# An antibody Fv against a helix-turn-helix DNA binding protein

The starting design was an antibody Fv whose heavy and light chain loops sat against a helix-turn-helix DNA binding protein. All structures and outcomes here were computed predictions, untested by experiment.

Target: MRTPPHVSVKTLRTALKLTLDDVADRIEENTGDRPTRGALSAVESGLRGASVELLAAMEMAFEIEPGSITTTYQPRSTPHASGEEVPA

Starting design: VH: QVQLVQSGAEVRKPGASVTVSCKTSGYTFTDHDIVWVRQAPGQGLEWMGVIQTENGKSYFAQKFKGRVTLTRDTSTSTVFMELSSLRSDDTAIYYCARNLYDYRRKLETSSLDFWGQGTLVTVSS VL: DIVMTQSPLSLPVTPGEAASISCRSSQSGKPVDLGGLVDWYLQKPGQSPQLLIYLASTRFTGVPHRFSGSGSGTEFTLKISRVEAEDVGVYYCMQTLFTPTFGQGTKVEIK

The two are predicted to dock like this:
Amino acid sequence: MRTPPHVSVKTLRTALKLTLDDVADRIEENTGDRPTRGALSAVESGLRGASVELLAAMEMAFEIEPGSITTTYQPRSTPHASGEEVPA
Amino acid sequence: QVQLVQSGAEVRKPGASVTVSCKTSGYTFTDHDIVWVRQAPGQGLEWMGVIQTENGKSYFAQKFKGRVTLTRDTSTSTVFMELSSLRSDDTAIYYCARNLYDYRRKLETSSLDFWGQGTLVTVSS
Amino acid sequence: DIVMTQSPLSLPVTPGEAASISCRSSQSGKPVDLGGLVDWYLQKPGQSPQLLIYLASTRFTGVPHRFSGSGSGTEFTLKISRVEAEDVGVYYCMQTLFTPTFGQGTKVEIK
């Protein structure tokens, strides 16, 4: 099995000439909530996981296809009222 | 050594404005953002806003939008916080603090590693 | 805004005993996943706050190892393995995912 070539979120962001603030500005514009620069920096460095919601917001800010950002961990989402199980 | 030294205590009447300064030393001023946090007597900490010292942009907690202005002077390594339309419930100690940079991880954080000594602002009739 | 709810709000301790403080996050009444973006601060009497733990579990430089942080998601814990007299004060958690907000504080005092 071969792993496709891929690039880090930080590399993508810098290639697009976007600062962390630019990304935060776009996320706020698109969602109404502004993430901190520290939150974005932690996610792109892999120190902390991002929620499904935050990853989707970053994809929108980068103007890339939904689901384009992949992780080696399972992103969490807000627990569903139906008791949907969230994998670890 | 990193220091944040704030201006002295202030007394104001309701409806006035106040400006508190925060002079930094011991590091490159534009490498860290400055955050303002306040604490009313006997109460907890309340995050107010942040100024990005490199470019002068500011962001605020919703409660303070429209009443707080943050500016900086890079030549003196100083940040200024102006709170307008003062009310008696604005009586508090106002702190400046800088964000932590984690050098081992090369990571910006919004964590507050060094704090000023605080400035008491009293708003009374 | 994200609300950080601390428990307990008052914690009298005997020196040498362990202490544990928790912090839970919610937004609009629902739990919110912070992804580990939580700090812990101590404000000793008459002093400015000081950073203890950031990123849920990373001790800030110079912080004694008796302080440890844990948690991910919506609940976070600060533990002090053996409380010393110098540890008295008010402890605050703060989330840094969105516009930062502090918990209400937990007053730790010697009984």

Numbering runs sequentially along each chain. Heavy D33 and E108 formed salt bridges with R37 on a target helix, while the light chain's third binding loop, CDR-L3, lay along the target loop from D33 to T36.

## Heavy Q to L at position 52, N to L at 99, L to I at 107

Heavy Q52 hydrogen-bonded to target D21 and touched R37, heavy N99 had no steady contact, and heavy L107 lay against target S41, A42 and L47. The predicted verdict was essentially unchanged binding, so the starting design remained the template, the best design so far. Heavy L52 rested on target D21 and heavy I107 kept only target L47. New hydrogen bonds elsewhere may have compensated.

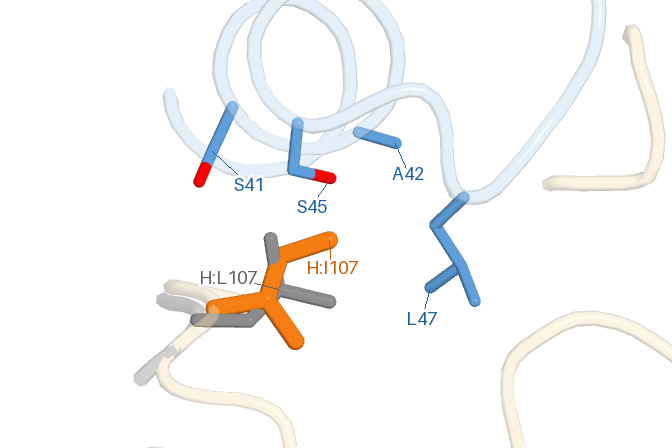
Heavy L to I at position 107 near target S41, A42 and L47, with the old side chain gray, the new orange and the target blue. These views use one predicted model apiece and draw its polar contacts as dashes; the text counts only contacts that most of the models share.

## Light D to V at position 33

Light D33, in CDR-L1, only grazed target R76. With this swap, the modelled hold tightened greatly, and the candidate became the template. Valine settled against target S51 and R76, suggesting that a compact nonpolar group suited this spot better than a carboxylate without a salt bridge.

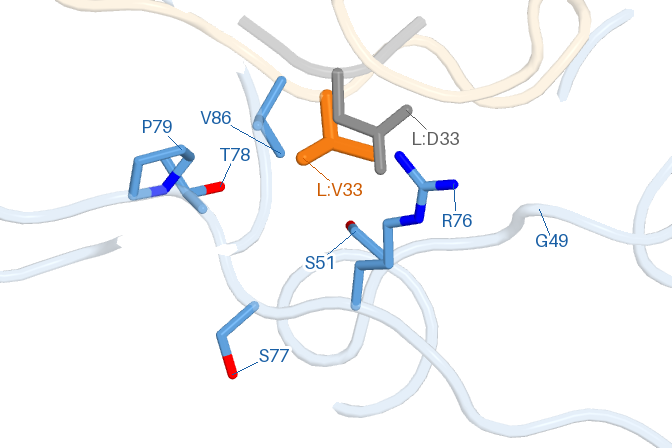
Light D to V at position 33 near target S51 and R76.

## Heavy L to Y at position 107, light T to N at 96 and F to K at 98

Heavy L107 touched target S41 and A42, light T96 made a backbone hydrogen bond to target T36, and light F98 covered target D33, R34 and P35. Predicted affinity fell far below the template's. Tyrosine added contacts and asparagine kept the backbone bond, while lysine exchanged the ring's broad packing for a salt bridge to target D33. That exchange may have hurt, but it was not isolated.

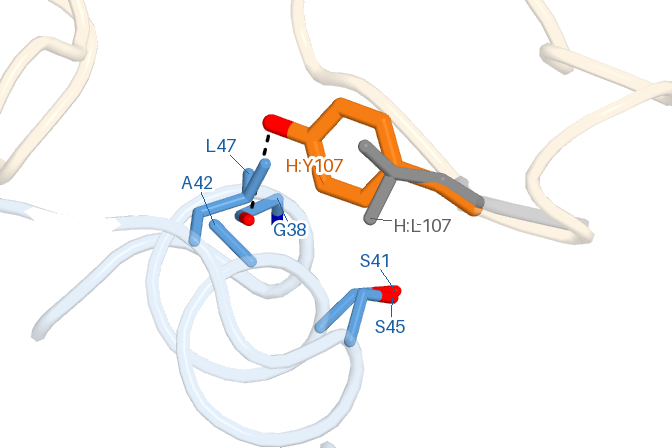
Heavy L to Y at position 107 near target G38, S41, A42 and L47.

## Heavy L to H at position 107

Heavy L107, in CDR-H3, leaned on the target helix at S41 and A42. Once histidine was introduced, the Fv became a weaker predicted binder. Histidine kept those contacts, reached target L47 and hydrogen-bonded to S41, but perhaps this did not repay the cost of stripping water from a polar ring.

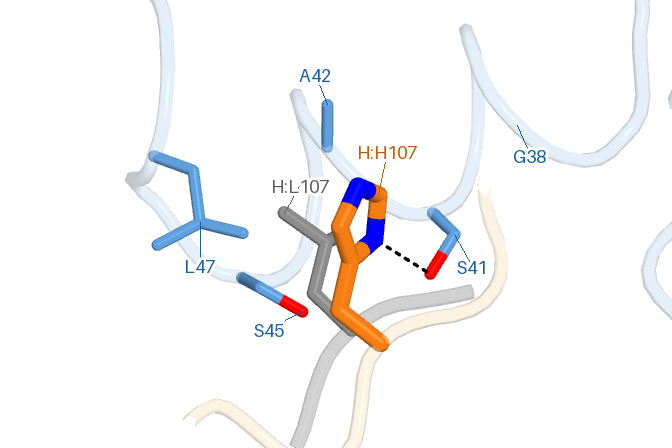
Heavy L to H at position 107 near target S41, A42 and L47.

## Light L to I at position 97

Light L97 bonded backbone to backbone with target T36. The isoleucine candidate's expected affinity sank below the template's. The bond survived and contacts appeared elsewhere, so the contacts did not explain the loss.

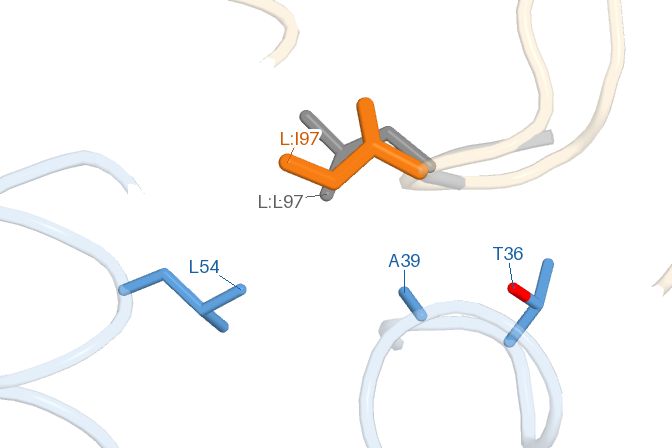
Light L to I at position 97 near target T36, A39 and L54.

## Light F to W at position 98

Light F98 lay across target D33, R34 and P35. The computed verdict on tryptophan was sharply reduced binding. It touched the same residues, although heavy E108 lost its backbone bond to target S41. Possibly the larger ring shifted how the Fv sat.

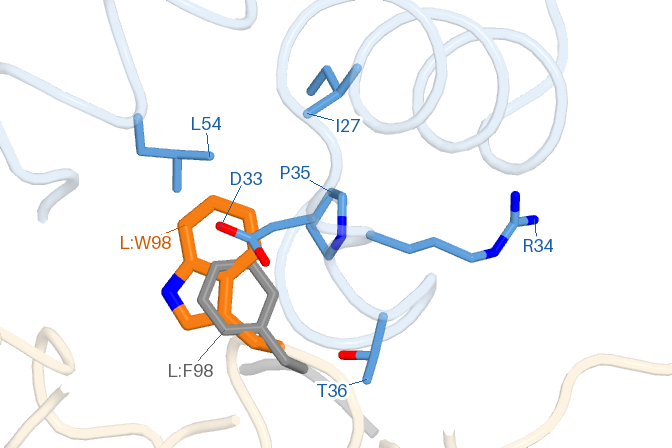
Light F to W at position 98 near target D33, R34 and P35.

## Heavy L to Y at position 107

Heavy L107, against target S41 and A42, was now swapped for tyrosine alone. The predicted hold loosened. Tyrosine touched only target L47 and, like histidine, may have fitted less well than an aliphatic chain. The loss was smaller than in the earlier triple swap containing it, suggesting that the light chain changes had also cost something.

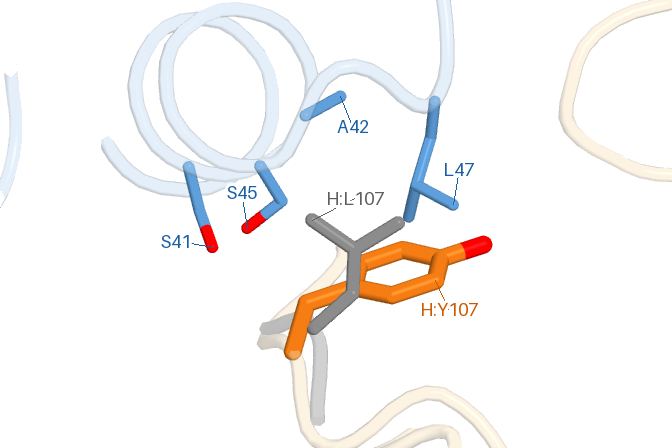
Heavy L to Y at position 107 near target S41, A42 and L47.

## Heavy Q to L at position 52

Heavy Q52, in CDR-H2, hydrogen-bonded to target D21. With leucine, computed affinity roughly matched the template's, and glutamine stayed. Leucine rested against target R37 and heavy K57 gained a salt bridge to target D25, plausibly offsetting the lost bond.

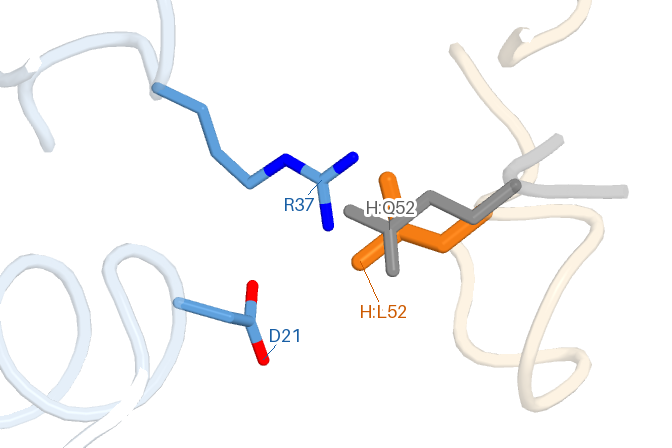
Heavy Q to L at position 52 near target D21 and R37.

## Light P to K at position 100

Light P100 sat against target T36. Once lysine was introduced, the Fv became a far weaker predicted binder. No reliable bound arrangement emerged, so new contacts could not be read. Proline's rigid ring may have been holding CDR-L3 in shape.

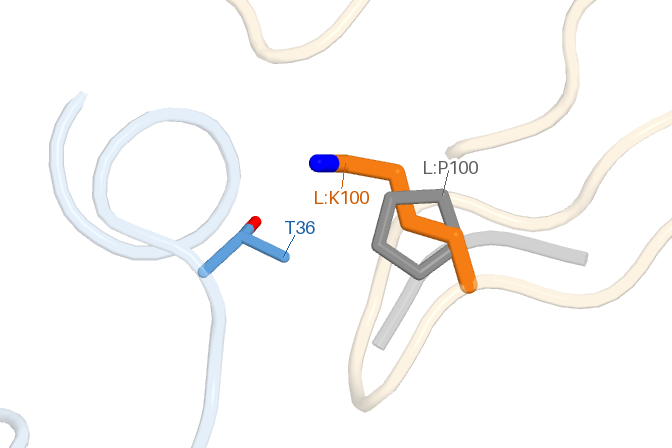
Light P to K at position 100 near target T36.

## Heavy Q to R at position 52

Heavy Q52 offered target D21 an uncharged hydrogen-bond partner. The arginine candidate's expected affinity rose, making it the new template. Arginine formed a salt bridge with target D21 and lay against R37. The charge pairing apparently outweighed repulsion from nearby target R34 and R37.

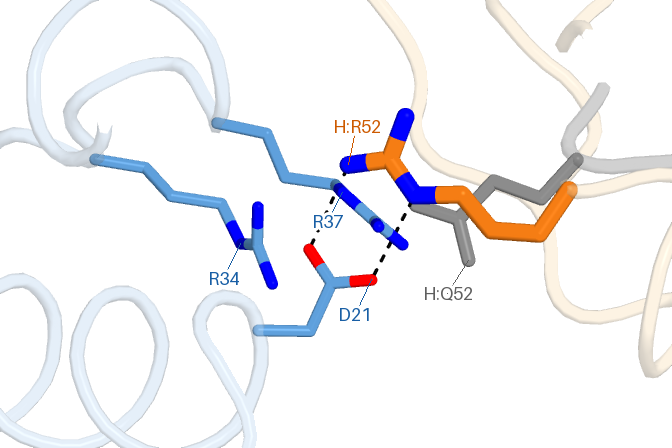
Heavy Q to R at position 52 near target D21, R34 and R37.

## Heavy R to G at position 52 and E to D at 108, light P to E at 31

Heavy R52 paired with target D21, heavy E108 bonded to target R37 and S41, and light P31 rested on target P79. The modelled verdict was reduced binding. Aspartate preserved the bonds at heavy 108, but glycine made no steady contact and light E31 merely brushed target T78 and P79. Either loss could have contributed.

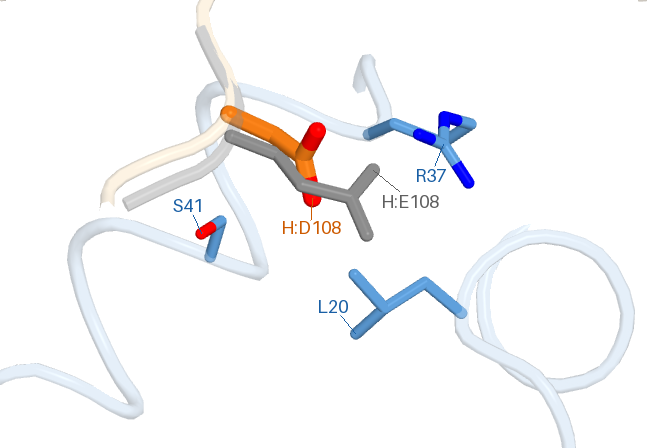
Heavy E to D at position 108 near target R37 and S41.

## Light L to F at position 37

Light L37, in CDR-L1, touched target A39. With phenylalanine, the predicted hold was about the same, and the template stood. The ring also reached target A42 and R48, but hydrogen bonds from the heavy chain to target G38 and S41 disappeared, perhaps cancelling the gain.

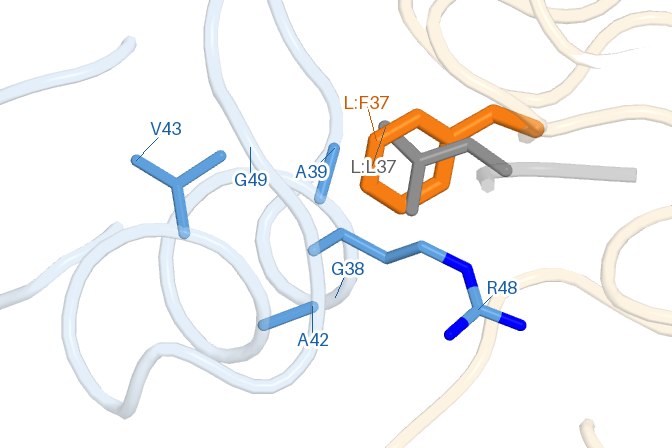
Light L to F at position 37 near target A39, A42 and R48.

## Heavy S to D at position 110, light G to E at 35 and L to F at 37

Heavy S110 hydrogen-bonded to target T36 and the G38 backbone, light G35 scarcely reached target G49, and light L37 touched target A39. Computed affinity increased, and this candidate became the template.

Aspartate kept serine's bonds, and phenylalanine again extended to target A42 and R48. Light E35 gained a salt bridge to target R76, a backbone bond to R48 and packing against G49 and A50. In CDR-H3, Y101 engaged the target helix, while heavy L107 left it and heavy E108 lost its salt bridge. Since phenylalanine alone had been neutral, the new charge pair was a plausible contributor, though no single swap could be credited.

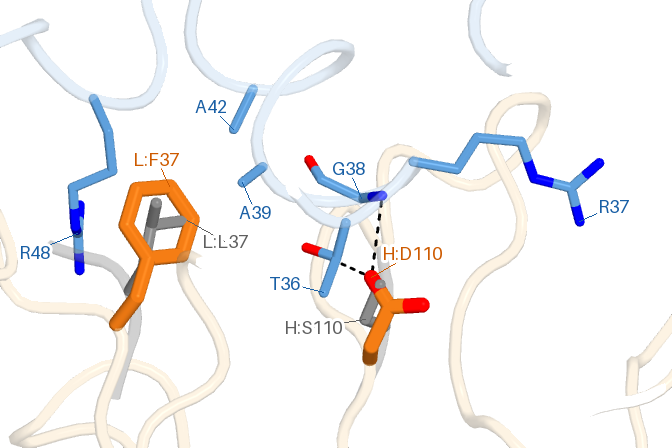
Heavy S to D at position 110 and light L to F at position 37 near target T36, G38, A39, A42 and R48.

## Heavy Y to P at position 101 and Y to L at 103, light G to R at 36

Heavy Y101 covered target R37, G38 and S41, heavy Y103 hydrogen-bonded to target K10, and light G36 skimmed target R48. Once these swaps were introduced, the Fv became a weaker binder in the prediction. Neither new heavy residue made steady contact, and arginine only grazed target L47 and R48. Losing the ring against the helix was one possible cause.

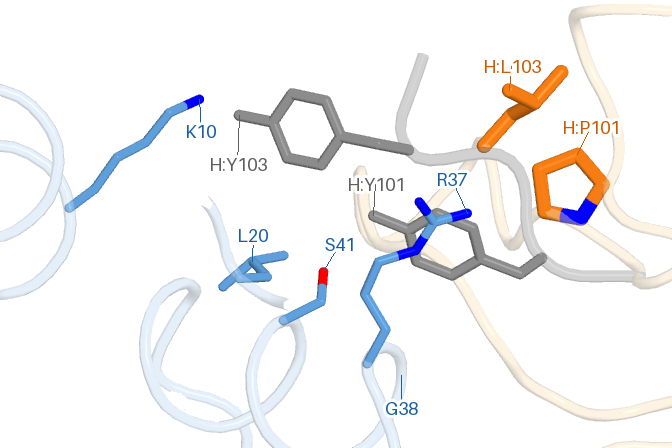
Heavy Y to P at position 101 and Y to L at position 103 near target K10, R37, G38 and S41.

## Heavy Y to D at position 103

Heavy Y103 hydrogen-bonded to target K10. The aspartate candidate's expected affinity stayed about level, and it was not adopted. Aspartate found no steady partner, suggesting that the bond mattered little.

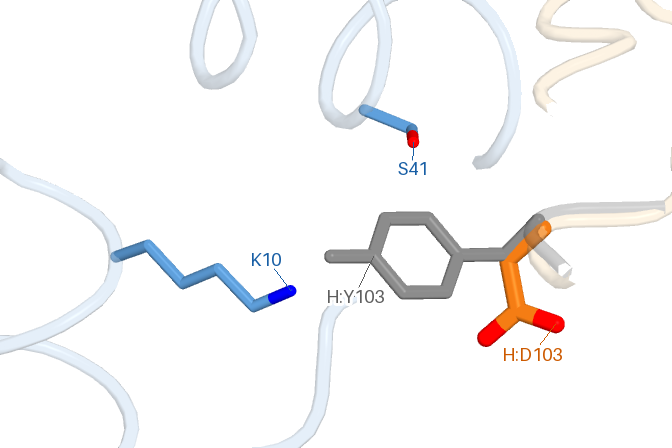
Heavy Y to D at position 103 near target K10 and S41.

## Light G to S at position 29

Light G29, in CDR-L1, had no lasting target contact. The predicted verdict was essentially unchanged binding, and glycine stayed. Serine also made no steady contact, which likely explained the result.

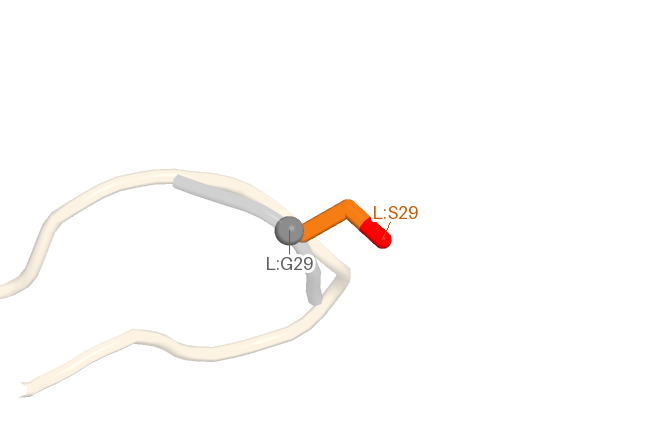
Light G to S at position 29, with no target residue close enough to draw.

## The final design

The best design carried heavy R52 and D110 with light V33, E35 and F37. Its predicted binding far exceeded the starting design's, and its interface was confidently modelled.

Final design: VH: QVQLVQSGAEVRKPGASVTVSCKTSGYTFTDHDIVWVRQAPGQGLEWMGVIRTENGKSYFAQKFKGRVTLTRDTSTSTVFMELSSLRSDDTAIYYCARNLYDYRRKLETDSLDFWGQGTLVTVSS VL: DIVMTQSPLSLPVTPGEAASISCRSSQSGKPVVLEGFVDWYLQKPGQSPQLLIYLASTRFTGVPHRFSGSGSGTEFTLKISRVEAEDVGVYYCMQTLFTPTFGQGTKVEIK

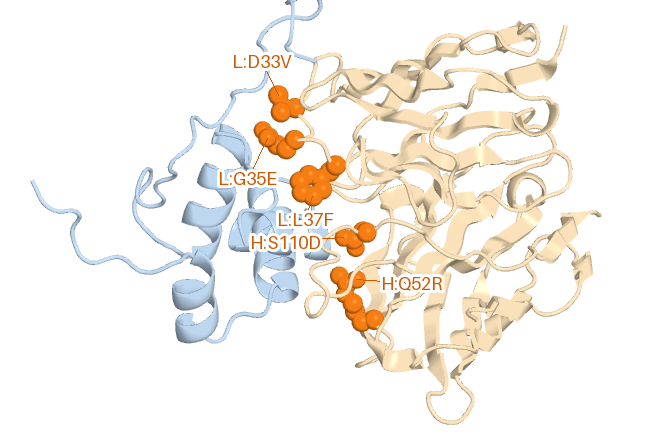
The final complex, with the target pale blue, the binder pale orange and side chains changed from the start as orange spheres.

## What this target wanted

The predictions favored charged partners for the target's charges: heavy D33 for target R37, heavy R52 for target D21 and, within a combined swap, light E35 for target R76. Aromatic heavy Y101 and light F37 covered the target helix, while heavy E108 hydrogen-bonded to target S41 and S45, and heavy D110 to target T36 and G38. Small, nonpolar valine at light 33 brought the largest predicted gain, although its direct contacts did not persist in the final interface.

The predictions also favored leaving CDR-L3 intact along target D33 to T36, with its backbone bonds and light L97, F98 and P100. They disfavored isoleucine, tryptophan and lysine at those respective positions, and histidine or tyrosine at heavy 107, even where contacts were kept or added.